User: The target is a CENP-V/GFA domain-containing protein from Rhodobacterales: MMRDGPFHGRCLCGAVRVTAARLDDEISACHCDLCTRWGGGVQMGIEAPADGLSIDGPVKVHRSSRLAERGWCDTCGSAVFFRYVEDRDTGYLELSPGLFDNAGGARLTRVVYADRRPHGYWLEGEDVARIGRKSYEADNPHLSQETTP

The starting design is a 66-residue minibinder: QSSTYPYIFFYEIDGKSYLVEVYKDDRKIELYVYSNSRKLLKKLNAPLDVDVSDNDTVKKFIKENL

In silico complex, binder last:
């Protein structure tokens, strides 16, 4: 459920500050190859509507695939955001939960690409949906295009 | 902040998403308005008295000058 803010977050070193006008109450976690490499084993995100979202400070941005950009603090390396950029305008960004105290009060509800999980660990929570690559790409066919040579 | 790192704002205006980079120093305020896919749509200059720390002020300025 989308919550009215404002919500204020910061990177590890404090040089990047984020203000979100609204923030979801759910965390999604992703084990796909891009997310595992960029996120340090998993990438977690909280959805925030793009409207009214501001980011202040030294943010560096990388076009990490045809569909997406990822941003982080250029000083300390903290992950800040993931967003779709191609013709897929979703109207939201995914913000790193660690930007906010107590992960913004959000709860893990979904793990996608769950069959790609590294074998040595897993995420726990109450009533967490675990969705493998095949199922997830059937419901999100645009994502299979990123992995096709 | 420094001229290397702009303020970044995200807006939805009339159903479309925009990314706006704002560079400010003592002499100028420059706004670069990008589409969601980071195509530059417009470069704007704002008067120095525009409060670029205020989301609603920046949104209104963008809306009036797109």
């Amino acid at each position: 459920m989308m919550r009215d803010g404002p919500f204020h977050g910061r990177c590890l070193c404090g040089a990047v500050r984020v203000t979100a006008a609204r923030l979801d109450d759910e965390i999604s976690a992703c084990h796909c190859d891009l997310c595992t490499r960029w996120g340090g084993g998993v990438q977690m995100g909280i959805e925030a509507p793009a409207d009214g979202l501001s980011i202040d400070g030294p943010v560096k941005v990388h076009r990490s695939s045809r569909l997406a950009e990822r941003g982080w603090c250029d000083t300390c390396g903290s992950a800040v955001f993931f967003r779709y950029v191609e013709d897929r305008d979703t109207g939201y960004l995914e913000l790193s939960p660690g930007l906010f105290d107590n992960a913004g009060g959000a709860r893990l509800t979904r793990v996608v690409y769950a069959d790609r999980r590294p074998h040595g660990y897993w995420l726990e929570g109450e009533d967490v949906a675990r969705i493998g690559r095949k199922s997830y790409e059937a419901d999100n066919p645009h994502l299979s295009q990123e992995t096709t040579p | 902040q420094s001229s290397t790192y702009p303020y970044i704002f995200f807006y939805e205006i009339d159903g479309k998403s925009y990314l706006v980079e704002v560079y400010k120093d003592d002499r100028k305020i420059e706004l670069y308005v990008y589409s969601n896919s980071r195509k530059l749509l417009k470069k704007l200059n704002a008067p120095l008295d525009v409060d670029v720390s205020d989301n609603d002020t920046v949104k209104k300025f963008i809306k009036e000058n797109l």

Where does it sit?

Expert: The binder's first strand pairs with the target strand around G52 to I55. Binder loops reach target D74, E69 and R83. All effects on binding here are estimated from computed structures, and neither has been checked by experiment.

User: The first round is Y5D. Binder Y5, in a loop, rests against target P58 and D74 and hydrogen-bonds to D74. What happens?

Expert: Predicted binding is weaker, and the variant has no reliable placement. Aspartate removes the ring and may be repelled by target D74.

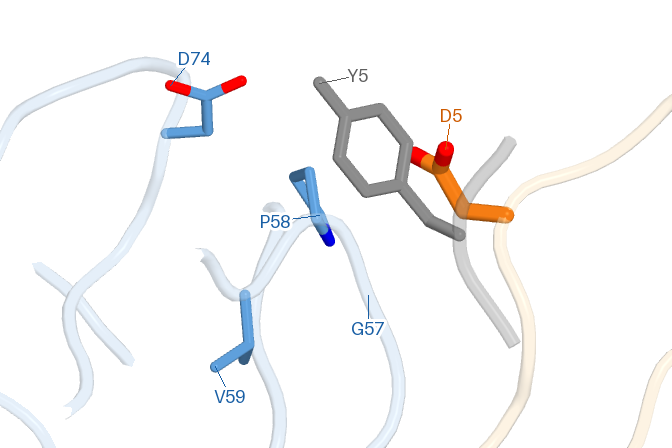
Y5D on the earlier pose near target P58 and D74, with the old side chain gray, the new one orange and target residues blue. Here and below, any dashes link polar atoms that lie close in one sampled model; the text goes by what most predictions agree on, which may be fewer bonds.

User: What about F10W? This first-strand phenylalanine touches target A50, L53, I55, R83 and L93, and its backbone pairs with G52 and L53.

Expert: It comes out behind the start in the prediction. Its docking is uncertain, but tryptophan may be too large for this mostly nonpolar pocket.

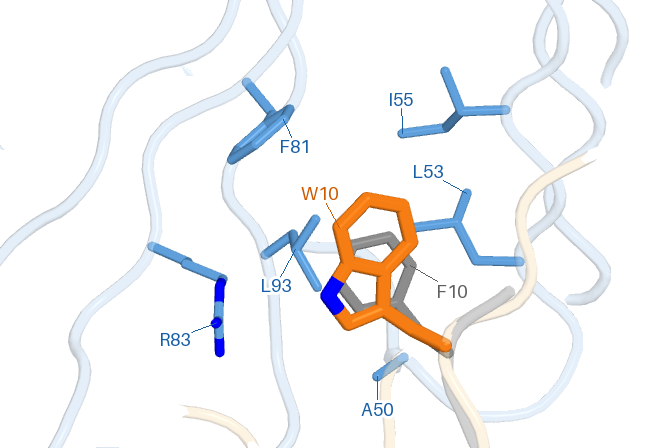
F10W among target A50, L53, I55, R83 and L93.

User: Next are Y7I, E12I and S17Q together. On the first strand, Y7 touches target D56, while E12 touches target D51 and makes a backbone hydrogen bond to it. Second-strand S17 hydrogen-bonds to target D89.

Expert: Predicted binding is much stronger, and this becomes the running best. I7 still meets target D56, and I12 keeps the D51 contacts while adding target G91. Q17 lies against target A50 and D89, retains a backbone bond to D89 and bonds to the G91 backbone. Removing a negative charge beside D51 and lengthening residue 17 could both help, but no replacement is isolated.

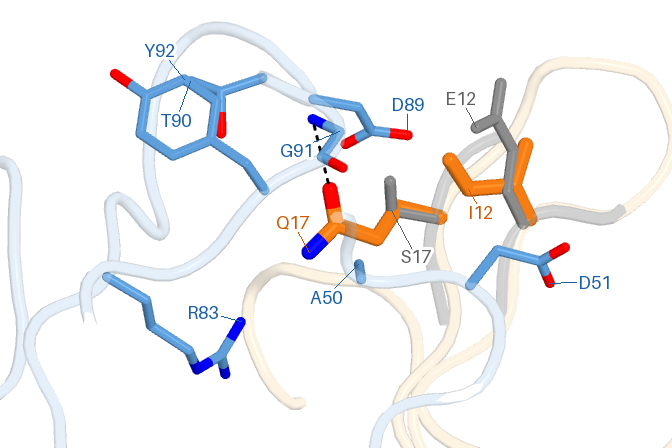
S17Q and E12I near target A50, D51, D89 and G91.

User: On that design, what does R38I do? Binder loop residue R38 lies against target E69 and forms a salt bridge with it, close to the target's positive R83.

Expert: The variant falls far behind in the prediction, with no dependable binding geometry. Losing the salt bridge probably outweighs any relief from repulsion by R83.

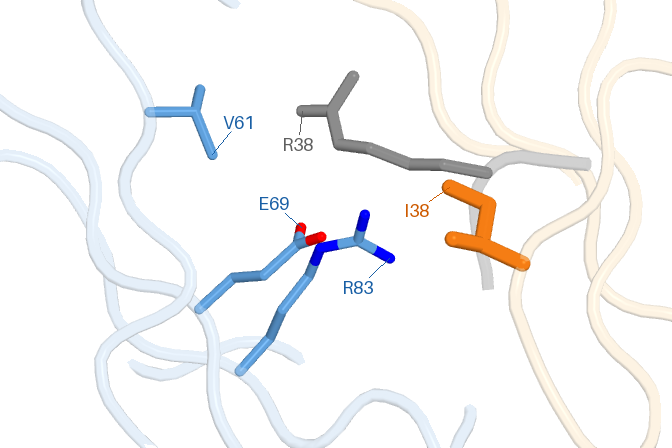
R38I near target V61, E69 and R83.

User: And I8Q, I12V and R38K together? First-strand I8 pairs with the backbone of target I55, I12 contacts target D51 and G91, and R38 meets target E69.

Expert: Predicted binding is much weaker. Q8 keeps the backbone pairing, but V12 loses G91, and K38 keeps the salt bridge without the packing. Binder Q17 also loses its backbone bond to target D89. The blame cannot be divided, though similar side chains may well fit less snugly.

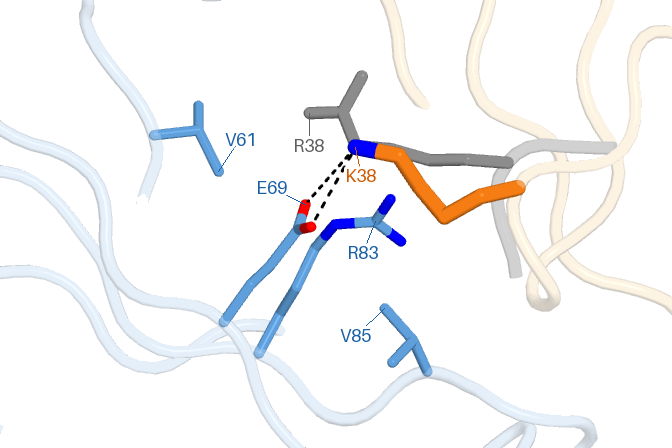
R38K near target E69, R83 and V85.

User: How does Y11N fare? First-strand Y11 only grazes target A50, D51 and G52.

Expert: The prediction is essentially level, so Y11 stays. N11 brushes A50 and D51, and binder N55 gains a hydrogen bond to the target's L53 backbone. The ring seems to contribute little.

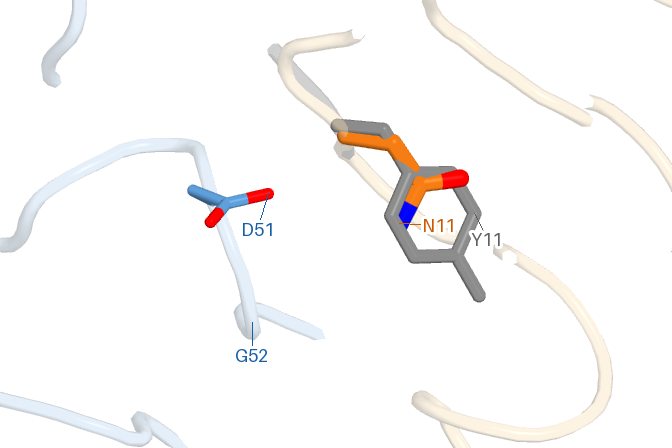
Y11N beside target D51 and G52.

User: What about R38F, putting a ring in place of the arginine paired with target E69?

Expert: Predicted binding is far weaker, and the complex cannot be modelled with confidence. As with isoleucine, nonpolar bulk seems a poor substitute for the charge pair.

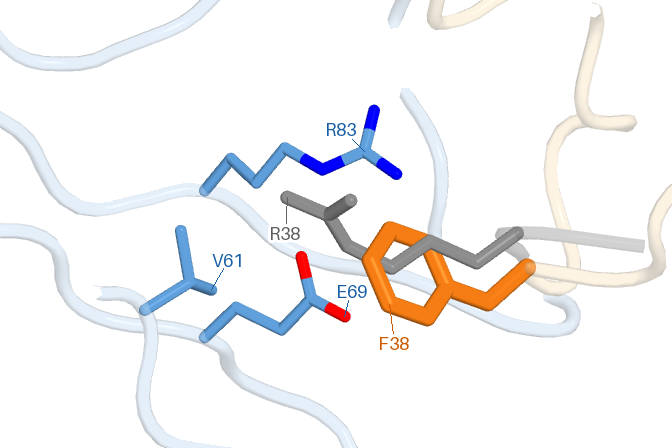
R38F near target V61, E69 and R83.

User: And I12H? I12 touches target D51 and G91, with a backbone bond to D51.

Expert: It comes out far behind in the prediction. H12 keeps that bond and the G91 contact but stops packing against D51. Binder F10 loses its backbone bond to target G52, although binder N36 gains one to the target's E86 backbone. Histidine's shape may disturb the strand pairing.

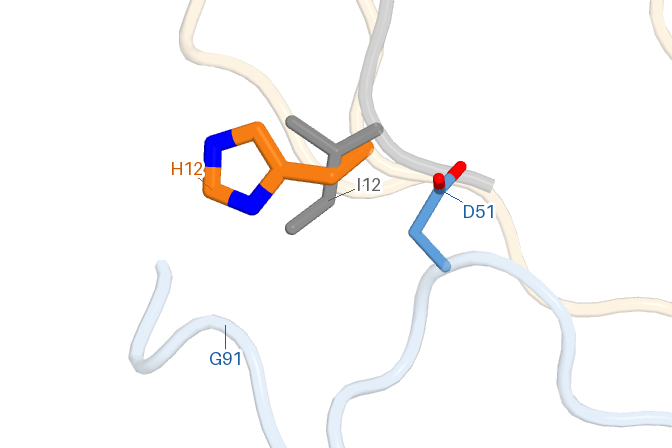
I12H beside target D51 and G91.

User: This round combines Y5L, L19Q and N36L. Y5 now touches target G57 and P58 and bonds to D74. Second-strand L19 skims target R83, and loop residue N36 hydrogen-bonds to target R83 and the Y84 backbone.

Expert: Much weaker binding is predicted, without a trustworthy arrangement to inspect. Leucine cannot make the side-chain hydrogen bonds of Y5 or N36, a plausible cost, but the effects are inseparable.

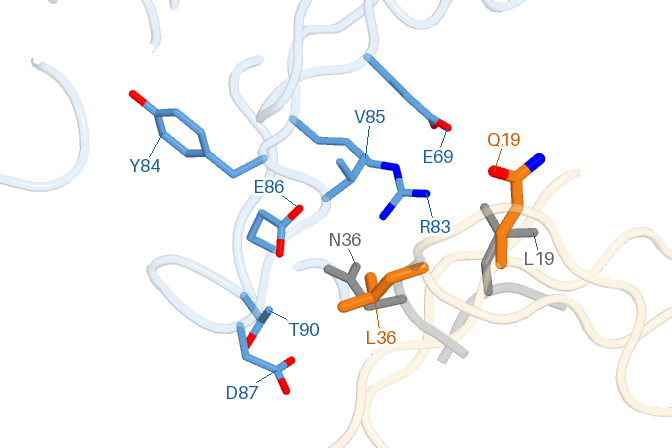
N36L and L19Q near target R83, Y84 and V85.

User: What does Y5F alone do? It keeps the ring that meets target G57 and P58, without the hydroxyl facing D74.

Expert: The prediction puts it far behind the running best. F5 holds no consistent contact with the target, suggesting that the bond to D74 anchors the whole ring.

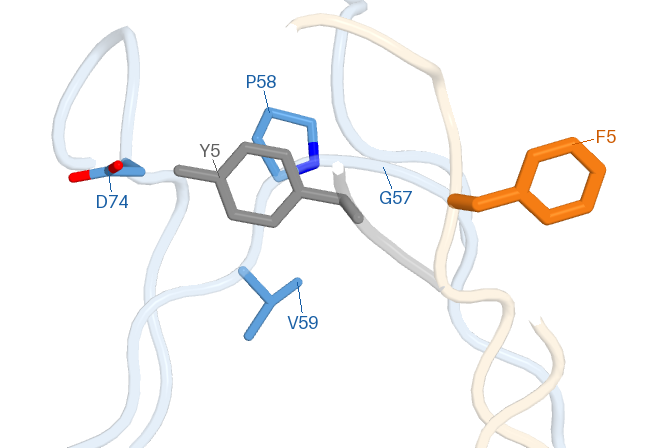
Y5F near target G57, P58, V59 and D74.

User: How about I7H, N36Y and S37W? I7 touches target D56, N36 bonds to target R83 and Y84, and loop residue S37 lightly meets target V85.

Expert: Together they make predicted binding much weaker, and the binder's position is unresolved. Adjacent large rings may crowd the loop and disrupt its hydrogen bonds, though H7 could also contribute.

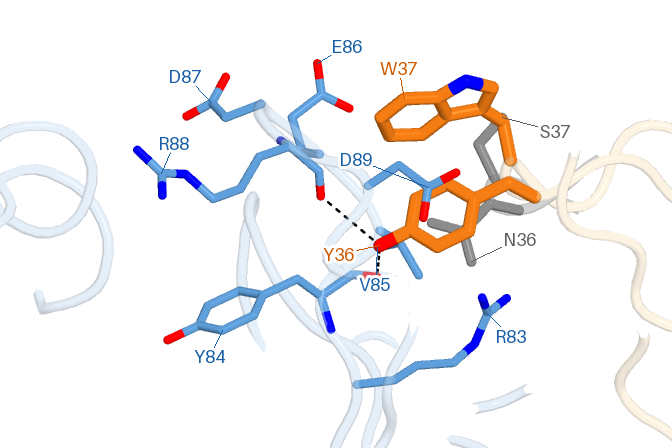
N36Y and S37W along target R83 to D89.

User: And P6L? This binder loop proline makes only glancing contact with target I55 and G57.

Expert: It lands far behind in the prediction, with no reliable docking. The contacts do not explain this. Proline's rigidity may help position neighboring Y5.

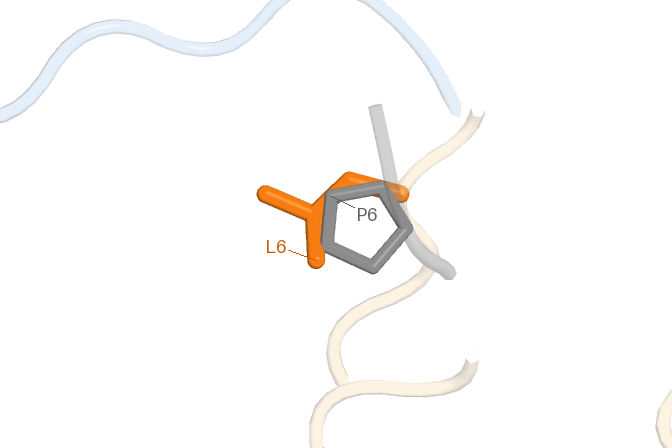
P6L laid onto the earlier pose, with no target residue close enough to draw.

User: Next come Y5F, I7K and S35D. Y5 meets target G57, P58 and D74, I7 touches target D56, and third-strand S35 has no lasting target contact.

Expert: Predicted binding is far weaker. K7 adds a salt bridge to D56 and binder N36 gains contact with target D89, but F5 again disengages. Since Y5F alone is very costly, it could account for the result despite the new charge pair.

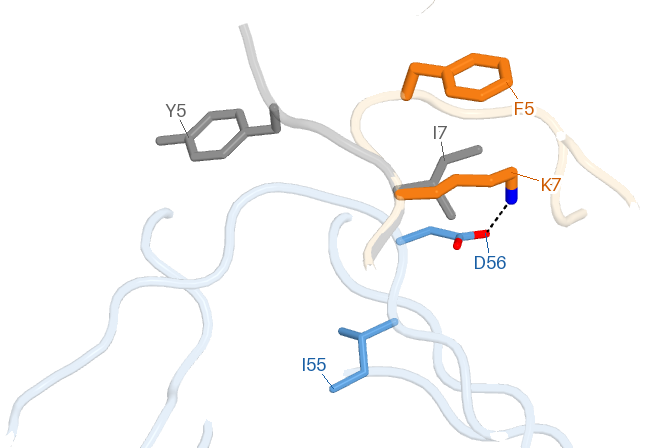
Y5F and I7K with target I55 and D56, the old binder laid onto the new pose.

User: What about Y11V, at the tyrosine that skims target A50, D51 and G52?

Expert: It comes out ahead in the prediction and becomes the running best. V11 only brushes A50 and D51, while binder F10 loses contact with target I55 and binder N55 stops packing against target G52. The contacts do not explain the gain. Valine favors strands, which might give it an advantage that asparagine lacks.

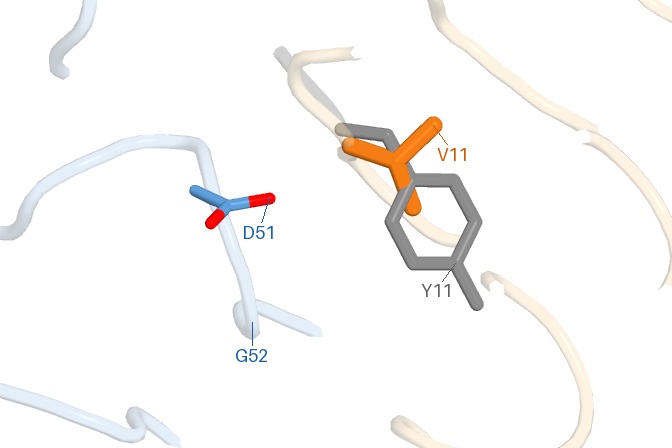
Y11V beside target D51 and G52.

User: And F9H? First-strand F9 rests against target S54.

Expert: Predicted binding is stronger, so H9 joins the running best. It hydrogen-bonds to S54. Binder N55, in the helix, gives up bonds to target S54 and G52, instead packing against G52 and bonding to the L53 backbone. A polar ring probably suits the serine better.

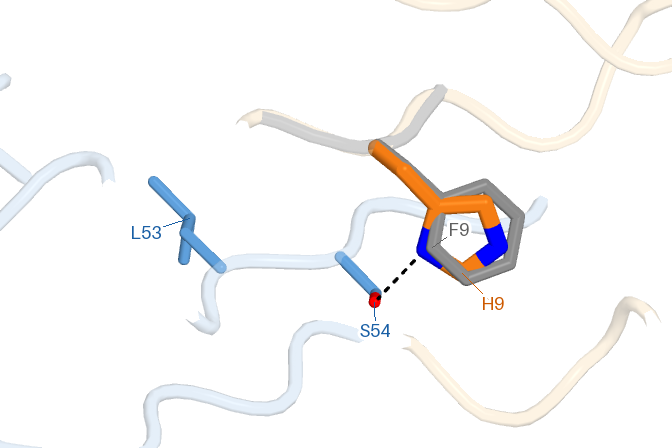
F9H beside target L53 and S54.

User: What does H9A do to the design, with H9 bonded to target S54?

Expert: It weakens predicted binding, so H9 stays. A9 scarcely reaches target L53 and S54. Binder N55 regains its S54 bond, apparently too little compensation.

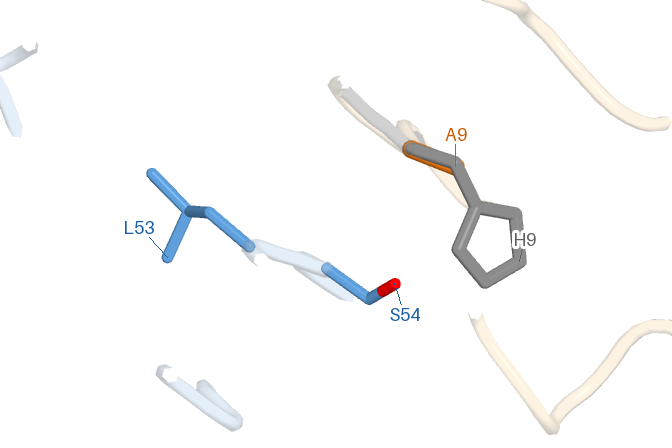
H9A beside target L53 and S54.

User: How does S37N fare? S37 now grazes target V85 and D87.

Expert: Predicted binding is about the same, and S37 is kept. N37 brushes target V85 and E86. Binder N36 loses a bond to the target's R88 backbone and R38 loses packing against target E69, apparently at little net cost.

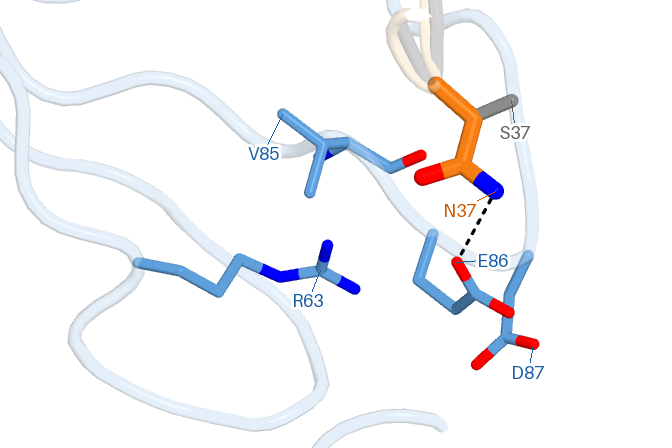
S37N near target V85, E86 and D87.

User: And S35D alone, at the serine with no persistent target contact?

Expert: It ties roughly with the running best in the prediction and is not carried forward. D35 also stays clear of the target, which probably explains the tolerance, though binder S37 gains a bond to the target's V85 backbone.

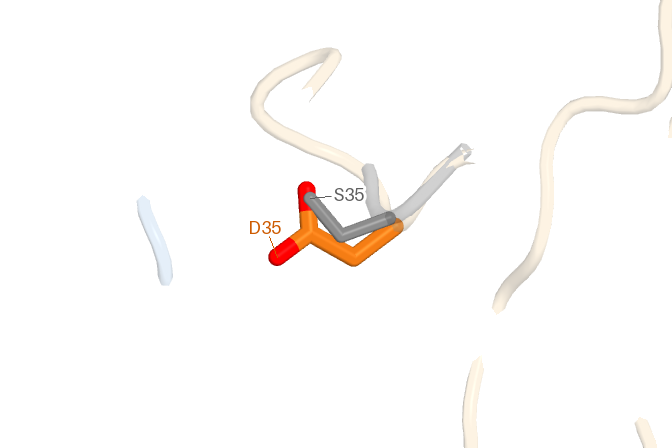
S35D, with no target residue close enough to draw.

User: Which design is best overall?

Expert: It carries Y7I, F9H, Y11V, E12I and S17Q, with a confidently modelled interface and much stronger predicted binding than the start: QSSTYPIIHFVIIDGKQYLVEVYKDDRKIELYVYSNSRKLLKKLNAPLDVDVSDNDTVKKFIKENL

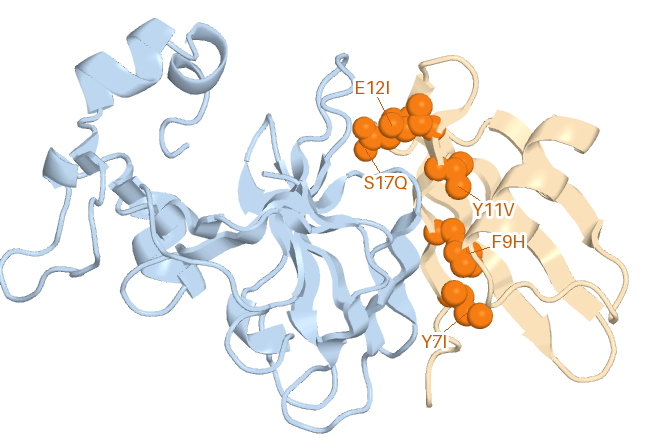
The final complex, with the target pale blue, the binder pale orange and side chains that differ from the start as orange spheres.

User: What does this target want from a binder?

Expert: The predictions favor a strand paired with target G52 to I55 through binder positions 8 and 10, with phenylalanine at 10 filling the pocket by target L53 and L93. Along that strand they favor histidine at 9 to bond with target S54, valine at 11 and isoleucine at 12. I7 and Q17, which reaches target D89 and G91, are supported only as a group with I12.

In the binder's loops, they favor tyrosine at 5 for target D74, proline at 6 and arginine at 38 for target E69. Binder N36 hydrogen-bonds around target R83, N55 meets target G52 and L53, and K59 pairs with target D51, though none is varied alone. Positions 35 and 37 tolerate the small polar replacements tried.

The predictions argue against removing the hydroxyl at 5, putting leucine at 6, shrinking 9 to alanine, enlarging 10, placing histidine at 12 or making 38 nonpolar.